User: An arginine on a HEAT repeat protein from Actinomycetes sits between the heavy and light chains of an antibody Fv. How is it held?

Target sequence: METCDDVPGEQPHGSWRIRMLEQLRGPDLLLASNALLSLTYHEDDRDWLQTLLIDCVARGSDRQLRALSVTCMGHVARLDGVIRDDVLQLLRDLRSDPDLGGTAEDALDDVTSFADRR

Starting Fv, numbered sequentially along each chain: VH: QVQLQQSGPGLVKPSQTLSLTCGISGDSVSRSGVEWNWLRQSPSRGLEWLGRTRYYSKWNNDYAVSMKSRITINPDTSRNQFSLQLNSVTPEDTAVYYCARINLFTSGKRTTGMDVWGRGTLVTVSS VL: QSVLTQPPSASGTPGQRVTISCSGSSSNPGSQYFNWYQQVPGKPPKLLIYYDDKRPSGVSDRFSGSKSGTSASLAISGLQSEDEADYYCEAVGIAAEEEVFGGGTKLTVL

Folding the sequences together gives this model.
């Protein structure tokens, strides 16, 4: 599933997270997108990650990065088989968003397919 | 129209606990996508953010690093309010205290700034 | 320790254009965007600019914001006597554990 490009033992978890956040906050959209994906796949604290994803949608200004954050919520469902209720509710609220609605529907499909525990 | 109404004592003795309350009308303290903040302002430190509470299926609180050993912010959904408690106050805590809202998710209008503020409460810490 | 530096004062005459700067320190690089607040004496701050350059409803288009790197600028065109106030910048970032405000700039209208 995950690549071995980012080895936790060589880069302490806190130090790696700080570098990813620095890239995510920076002006280079490609670096920010790669950091967000790396965090989504490799961050061990899945609760913190989901809070980060909400924050990226809520506080981010870049439309493409916000859309990627919504896609990553779907990735969390695929990777973890579970998703927090607040993330799910945000996805439902975003269905009517003119910029994010389609992306939110795709993420909700992932939640239904991979994280539905009914 | 959203309004924030602050209440609490204006005089507190050193070593005691400062307690303030911010009542909300026109919005809900537990609405998703809203952050409820406390700030203070003094001539020597200017405008300082103290902390926030927000509800995303559970309550999430963040506090300024300088304050986290002494501060608690408590939401109260039954009264639609949120409170500030600051323990072990000193005269350096004398300031005007403000509550403020950040509204992140609203149909048609989204800001990331504090768009509604309480009127402020002067709290003097003196014996 | 994140610090936003603003000049402590600024001034202009009616009709002029005035700018107020807000500079990030090396300890907060990567701020995503800046907000600006106006505070008239005796009143709470009022949101003036968000997302670097956007105005809330009811804020005059005489106020504009811009960002360059880790610094922001507030411009006030057609200066009026009621613009005399304190102005605060705020830096906002993703996953920021704290909200960071500048020290404020007192604008005097001569």

Reply: All structures and binding changes here come from computation, with nothing measured in a lab. Target Arg59 forms salt bridges with heavy-chain Glu35 and light-chain Glu99. Nearby, heavy-chain Arg54 pairs with target Asp55, and heavy-chain Phe105 rests on target Val57, Ala58 and Leu90.

User: Heavy-chain Tyr56 rests on target Ile54, and heavy-chain Lys58 grazes target Asp47. True or false: mutating Tyr56 to Trp and Lys58 to Glu would cost binding.

Reply: False; predicted binding is about the same, and the start remains the current lead. Trp56 keeps the contact with target Ile54, while Glu58 finds no steady partner. The larger ring apparently adds little.

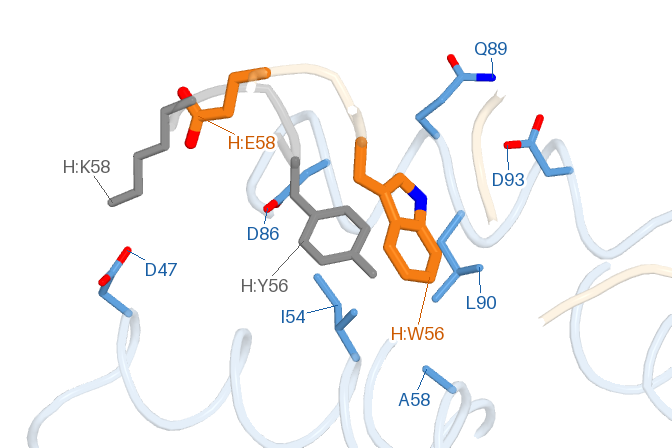
Heavy-chain Tyr56 to Trp and Lys58 to Glu, with old side chains gray, new ones orange, and target residues, including Asp47 and Ile54, blue. Dashes in these pictures mark polar contacts in a single prediction; the text counts only contacts that most of the models share.

User: Light-chain Ser31 grazes target Arg25, and light-chain Tyr51 touches target Ser61 and hydrogen-bonds to the Gly60 backbone. With Ser31 to Asn and Tyr51 to Lys, would binding stay the same?

Reply: No, it is predicted to increase, making this the current lead. Asn31 meets target Asp62, Lys51 has no steady contact, and light-chain Gln32 gains a backbone hydrogen bond to target Ser61. A resettled interface may explain the gain, but neither mutation can be credited alone.

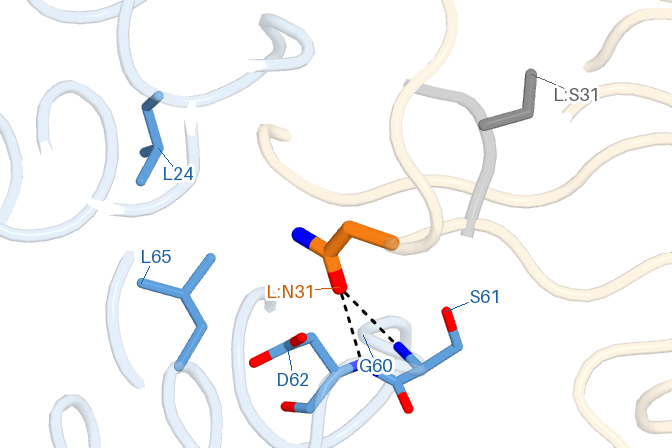
Light-chain Ser31 to Asn near target Ser61 and Asp62, with the old binder overlaid on the new pose.

User: Light-chain Tyr33 now lies against target Gly60 and Ser61, and light-chain Ala96 skims target Asp55. What do Tyr33 to Phe and Ala96 to Pro do to affinity?

Reply: They reduce predicted affinity. Both new residues touch target Arg59, but light-chain Ala95 loses its packing against target Arg25 and its backbone hydrogen bond to Asp55. Proline may distort that loop, though the missing hydroxyl could also matter.

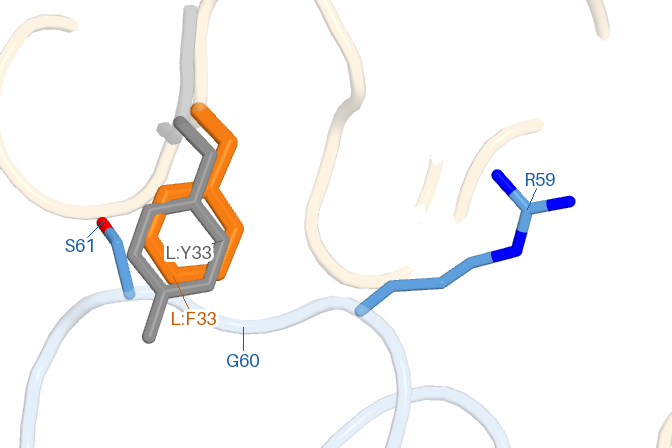
Light-chain Tyr33 to Phe beside target Arg59, Gly60 and Ser61.

User: Heavy-chain Ser57 contacts target Arg84, and light-chain Pro29 contacts target Pro27. True or false: Ser57 to Lys with Pro29 to Ala would cost binding.

Reply: True, and the predicted loss is large. The complex is too uncertain to assign contacts. Lysine might repel target Arg84, or removing proline might loosen its loop.

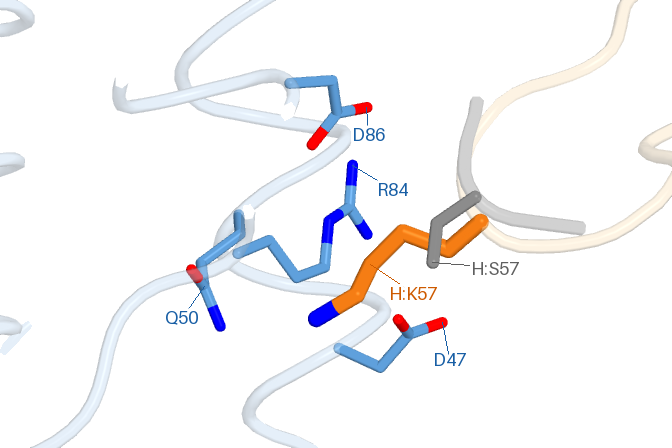
Heavy-chain Ser57 to Lys near target Arg84 and Asp86, overlaid on the earlier design's pose.

User: Heavy-chain Glu35 pairs with target Arg59, close to Asp55, and light-chain Ser27 brushes target Gly26 and Pro27. Would binding hold steady with Glu35 to Gln and Ser27 to Phe?

Reply: No, it is predicted to fall sharply. Gln35 only grazes target Asp55 and Arg59, and Phe27 makes no lasting contact. Losing the salt bridge is a likely cause, though this design does not isolate it.

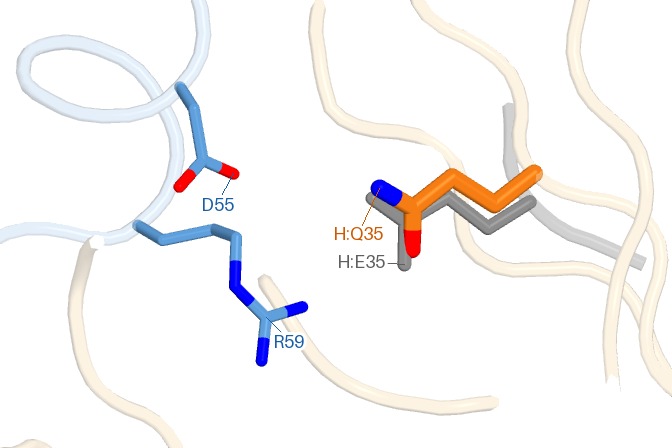
Heavy-chain Glu35 to Gln beside target Asp55 and Arg59.

User: Heavy-chain Ser32 just reaches target Asp86. What does Ser32 to Tyr do to affinity?

Reply: Predicted affinity hardly moves, so the mutation is not kept. Tyr32 settles against target Asp86, while heavy-chain Tyr56 loses contact with target Thr51, perhaps an even trade.

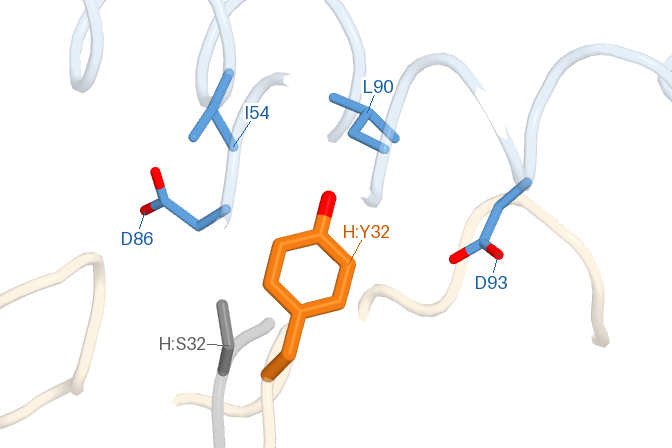
Heavy-chain Ser32 to Tyr near target Asp86 and Leu90.

User: Light-chain Ile94 sits against target Leu24, Cys56 and Arg59. True or false: Ile94 to Thr would cost binding.

Reply: False; modelled binding is retained, and the current lead stands. Thr94 keeps only target Arg59, but light-chain Ala95 picks up target Leu24, and light-chain Lys67 hydrogen-bonds to target Ser61. These may offset the lost contacts.

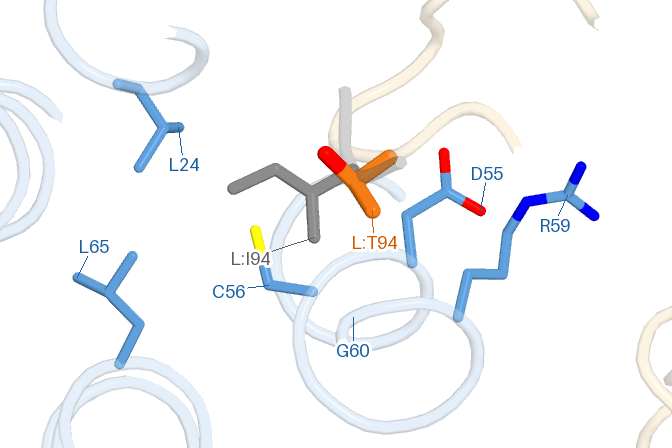
Light-chain Ile94 to Thr among target Leu24, Cys56 and Arg59.

User: Heavy-chain Asn60 skims target Thr51, and light-chain Tyr33 still covers target Gly60 and Ser61. Would binding stay the same with Asn60 to His and Tyr33 to Trp?

Reply: No, it is expected to decrease. His60 remains peripheral, and Trp33 adds a hydrogen bond to the target's Gly60 backbone, while light-chain Ala95 loses its packing against target Arg25. The contacts offer no clear explanation.

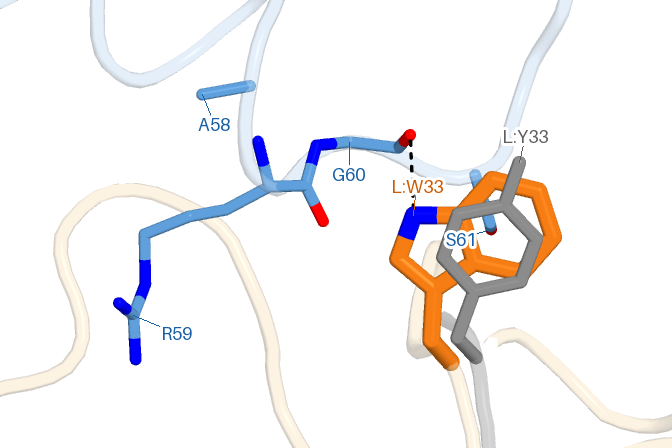
Light-chain Tyr33 to Trp beside target Gly60 and Ser61.

User: Light-chain Ala95 touches target Arg25, and its backbone bonds to target Asp55. What does Ala95 to Arg do to affinity, together with light-chain Tyr33 to Glu over target Gly60 and Ser61?

Reply: Predicted affinity drops greatly, although Arg95 forms a salt bridge with target Asp55. Glu33 keeps only target Ser61, to which light-chain Gln32 loses its hydrogen bond. Charged side chains may be costly to shield from water at these positions.

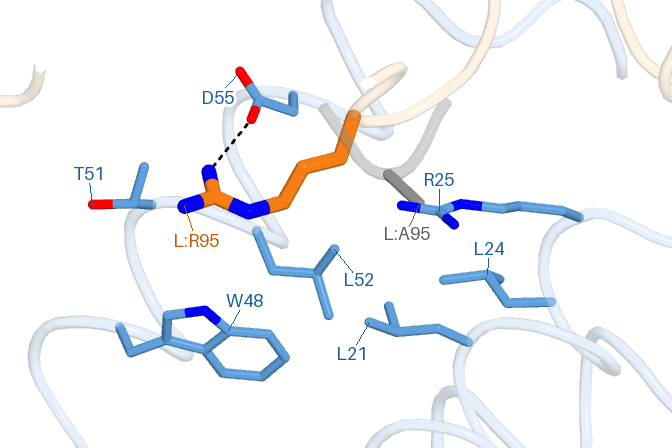
Light-chain Ala95 to Arg near target Arg25 and Asp55.

User: Heavy-chain Tyr56 rests on target Thr51 and Ile54, and light-chain Tyr33 on target Gly60 and Ser61. True or false: Tyr56 to Phe with Tyr33 to Leu would cost binding.

Reply: False; this design gains predicted binding and becomes the current lead. Phe56 touches target Thr51, Leu33 meets target Arg59 and Ser61, and light-chain Ile94 reaches target Gly60. Leucine may fit this target loop better than a ring, though either mutation could be responsible.

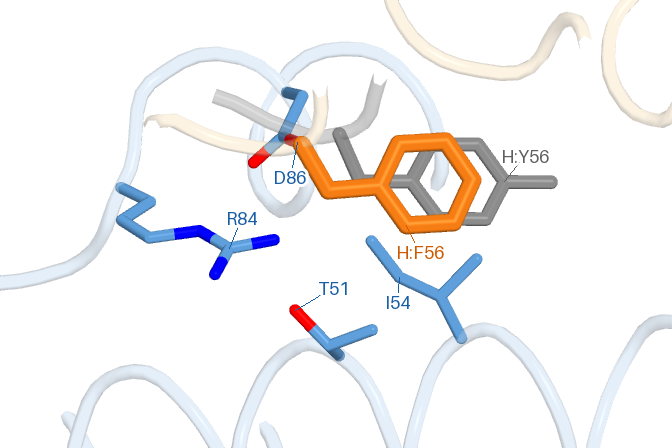
Heavy-chain Tyr56 to Phe near target Thr51 and Ile54.

User: The backbone of light-chain Ala95 hydrogen-bonds to target Arg25 and Asp55. If Ala95 to Ser were the only difference, would binding remain the same?

Reply: No, computed binding decreases. Ser95 loses both bonds and only brushes target Leu21, Arg25, Leu52 and Asp55. A hydroxyl may sit poorly near the two leucines and displace the backbone.

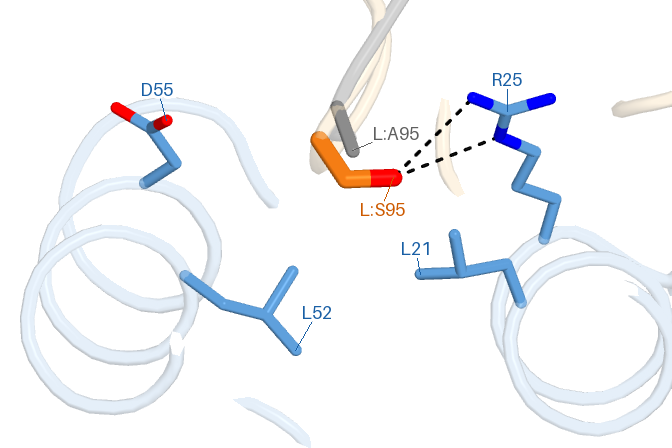
Light-chain Ala95 to Ser among target Leu21, Arg25, Leu52 and Asp55.

User: Heavy-chain Glu35 pairs with target Arg59, and light-chain Leu33 touches target Arg59 and Ser61. What do Glu35 to Tyr and Leu33 to Ser do to affinity?

Reply: They lower predicted affinity. Tyr35 hydrogen-bonds to target Asp55, and Ser33 to the target's Arg59 backbone. These bonds probably cannot replace the salt bridge and leucine's nonpolar surface.

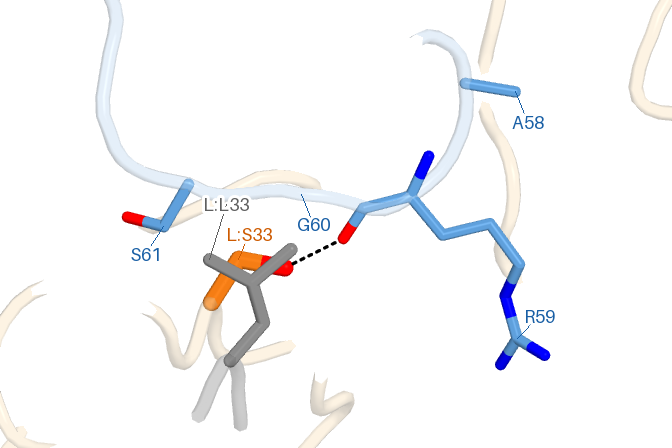
Light-chain Leu33 to Ser beside target Arg59 and Ser61.

User: Heavy-chain Ser57 contacts target Arg84, and light-chain Asn31 now contacts target Arg25. True or false: Ser57 to Arg with Asn31 to Tyr would cost binding.

Reply: True; predicted binding falls steeply, and no reliable arrangement emerges. As with the earlier lysine, a long positive side chain may be unwelcome beside target Arg84, but the bulky tyrosine could also contribute.

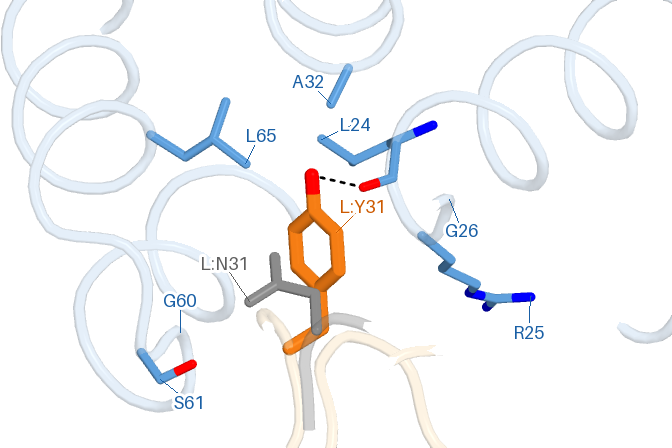
Light-chain Asn31 to Tyr near target Arg25 and Gly26.

User: Heavy-chain Gly33 has no steady target contact. If Gly33 to Phe were the only difference, would binding remain the same?

Reply: No, it is predicted to increase, giving a new current lead. The ring lies against target Ile54, Asp86 and Leu90, probably covering nonpolar helix surface that glycine cannot reach. The gain comes even though light-chain Ala95 loses its hydrogen bond to target Asp55.

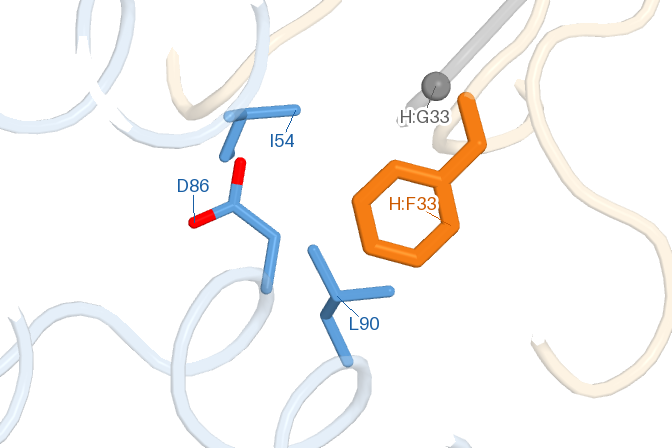
Heavy-chain Gly33 to Phe near target Ile54, Asp86 and Leu90.

User: Heavy-chain Phe56 now only skims the target around Thr51 and Arg84, while light-chain Leu33 rests on target Gly60 and Ser61. What do Phe56 to Pro and Leu33 to Ile do to affinity?

Reply: They leave predicted affinity about level, and neither is kept. Pro56 stays marginal, and Ile33 touches target Arg59 and Ser61, plausibly standing in for leucine. Salt bridges to target Asp47 and Asp55 give way to hydrogen bonds, which may compensate.

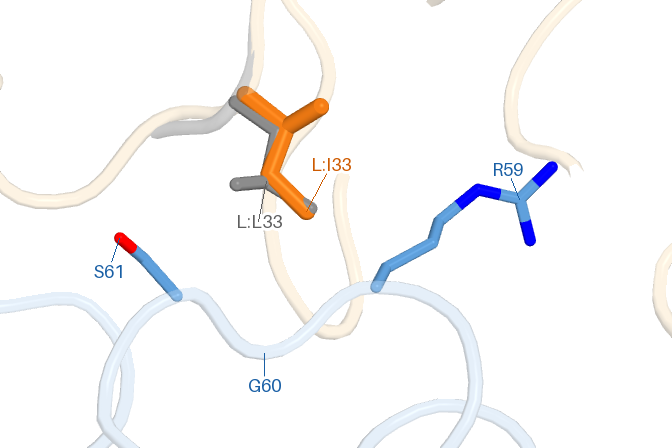
Light-chain Leu33 to Ile beside target Arg59, Gly60 and Ser61.

User: Light-chain Leu33 covers target Gly60 and Ser61, and light-chain Glu97 has no steady partner. True or false: Leu33 to Phe with Glu97 to Gln would cost binding.

Reply: True, modelled binding weakens. Phe33 keeps the same contacts and Gln97 reaches target Arg25, but light-chain Ile94 leaves target Leu24 and Cys56, and heavy-chain Phe105 leaves target Val57. The ring or the lost charge may shift the surrounding packing.

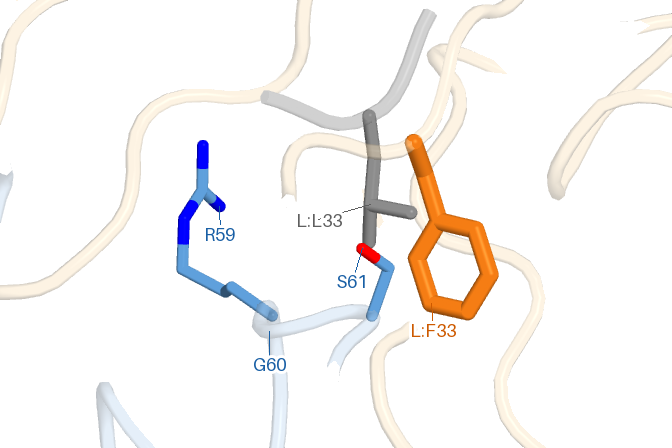
Light-chain Leu33 to Phe beside target Arg59, Gly60 and Ser61.

User: Which design comes out best?

Reply: The one carrying heavy-chain Gly33 to Phe and Tyr56 to Phe, with light-chain Ser31 to Asn, Tyr33 to Leu and Tyr51 to Lys. It is predicted to bind far better than the start, with a confidently modelled interface.

Final sequence: VH: QVQLQQSGPGLVKPSQTLSLTCGISGDSVSRSFVEWNWLRQSPSRGLEWLGRTRYFSKWNNDYAVSMKSRITINPDTSRNQFSLQLNSVTPEDTAVYYCARINLFTSGKRTTGMDVWGRGTLVTVSS VL: QSVLTQPPSASGTPGQRVTISCSGSSSNPGNQLFNWYQQVPGKPPKLLIYKDDKRPSGVSDRFSGSKSGTSASLAISGLQSEDEADYYCEAVGIAAEEEVFGGGTKLTVL

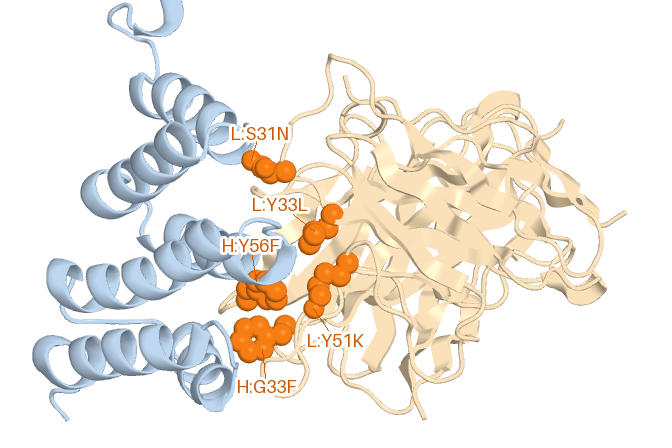
The whole final complex, with the target pale blue, the binder pale orange, and side chains that differ from the start as orange spheres.

User: What does this target want from a binder?

Reply: The predictions favor acidic partners for target Arg59, at heavy-chain Glu35 and light-chain Glu99, and basic ones for target Asp55 and Asp47, at heavy-chain Arg54 and Lys58. Nonpolar heavy-chain Phe33, Leu104 and Phe105 cover target Ile54, Val57, Ala58 and Leu90, while heavy-chain Arg110 hydrogen-bonds to the target backbone. Single mutations support phenylalanine over glycine at heavy-chain 33 and alanine over serine at light-chain 95.

Paired mutations, which are less conclusive, favor leucine or isoleucine at light-chain 33 over aromatic or polar residues. They also argue against placing a long positive side chain at heavy-chain 57 or removing the acid at heavy-chain 35.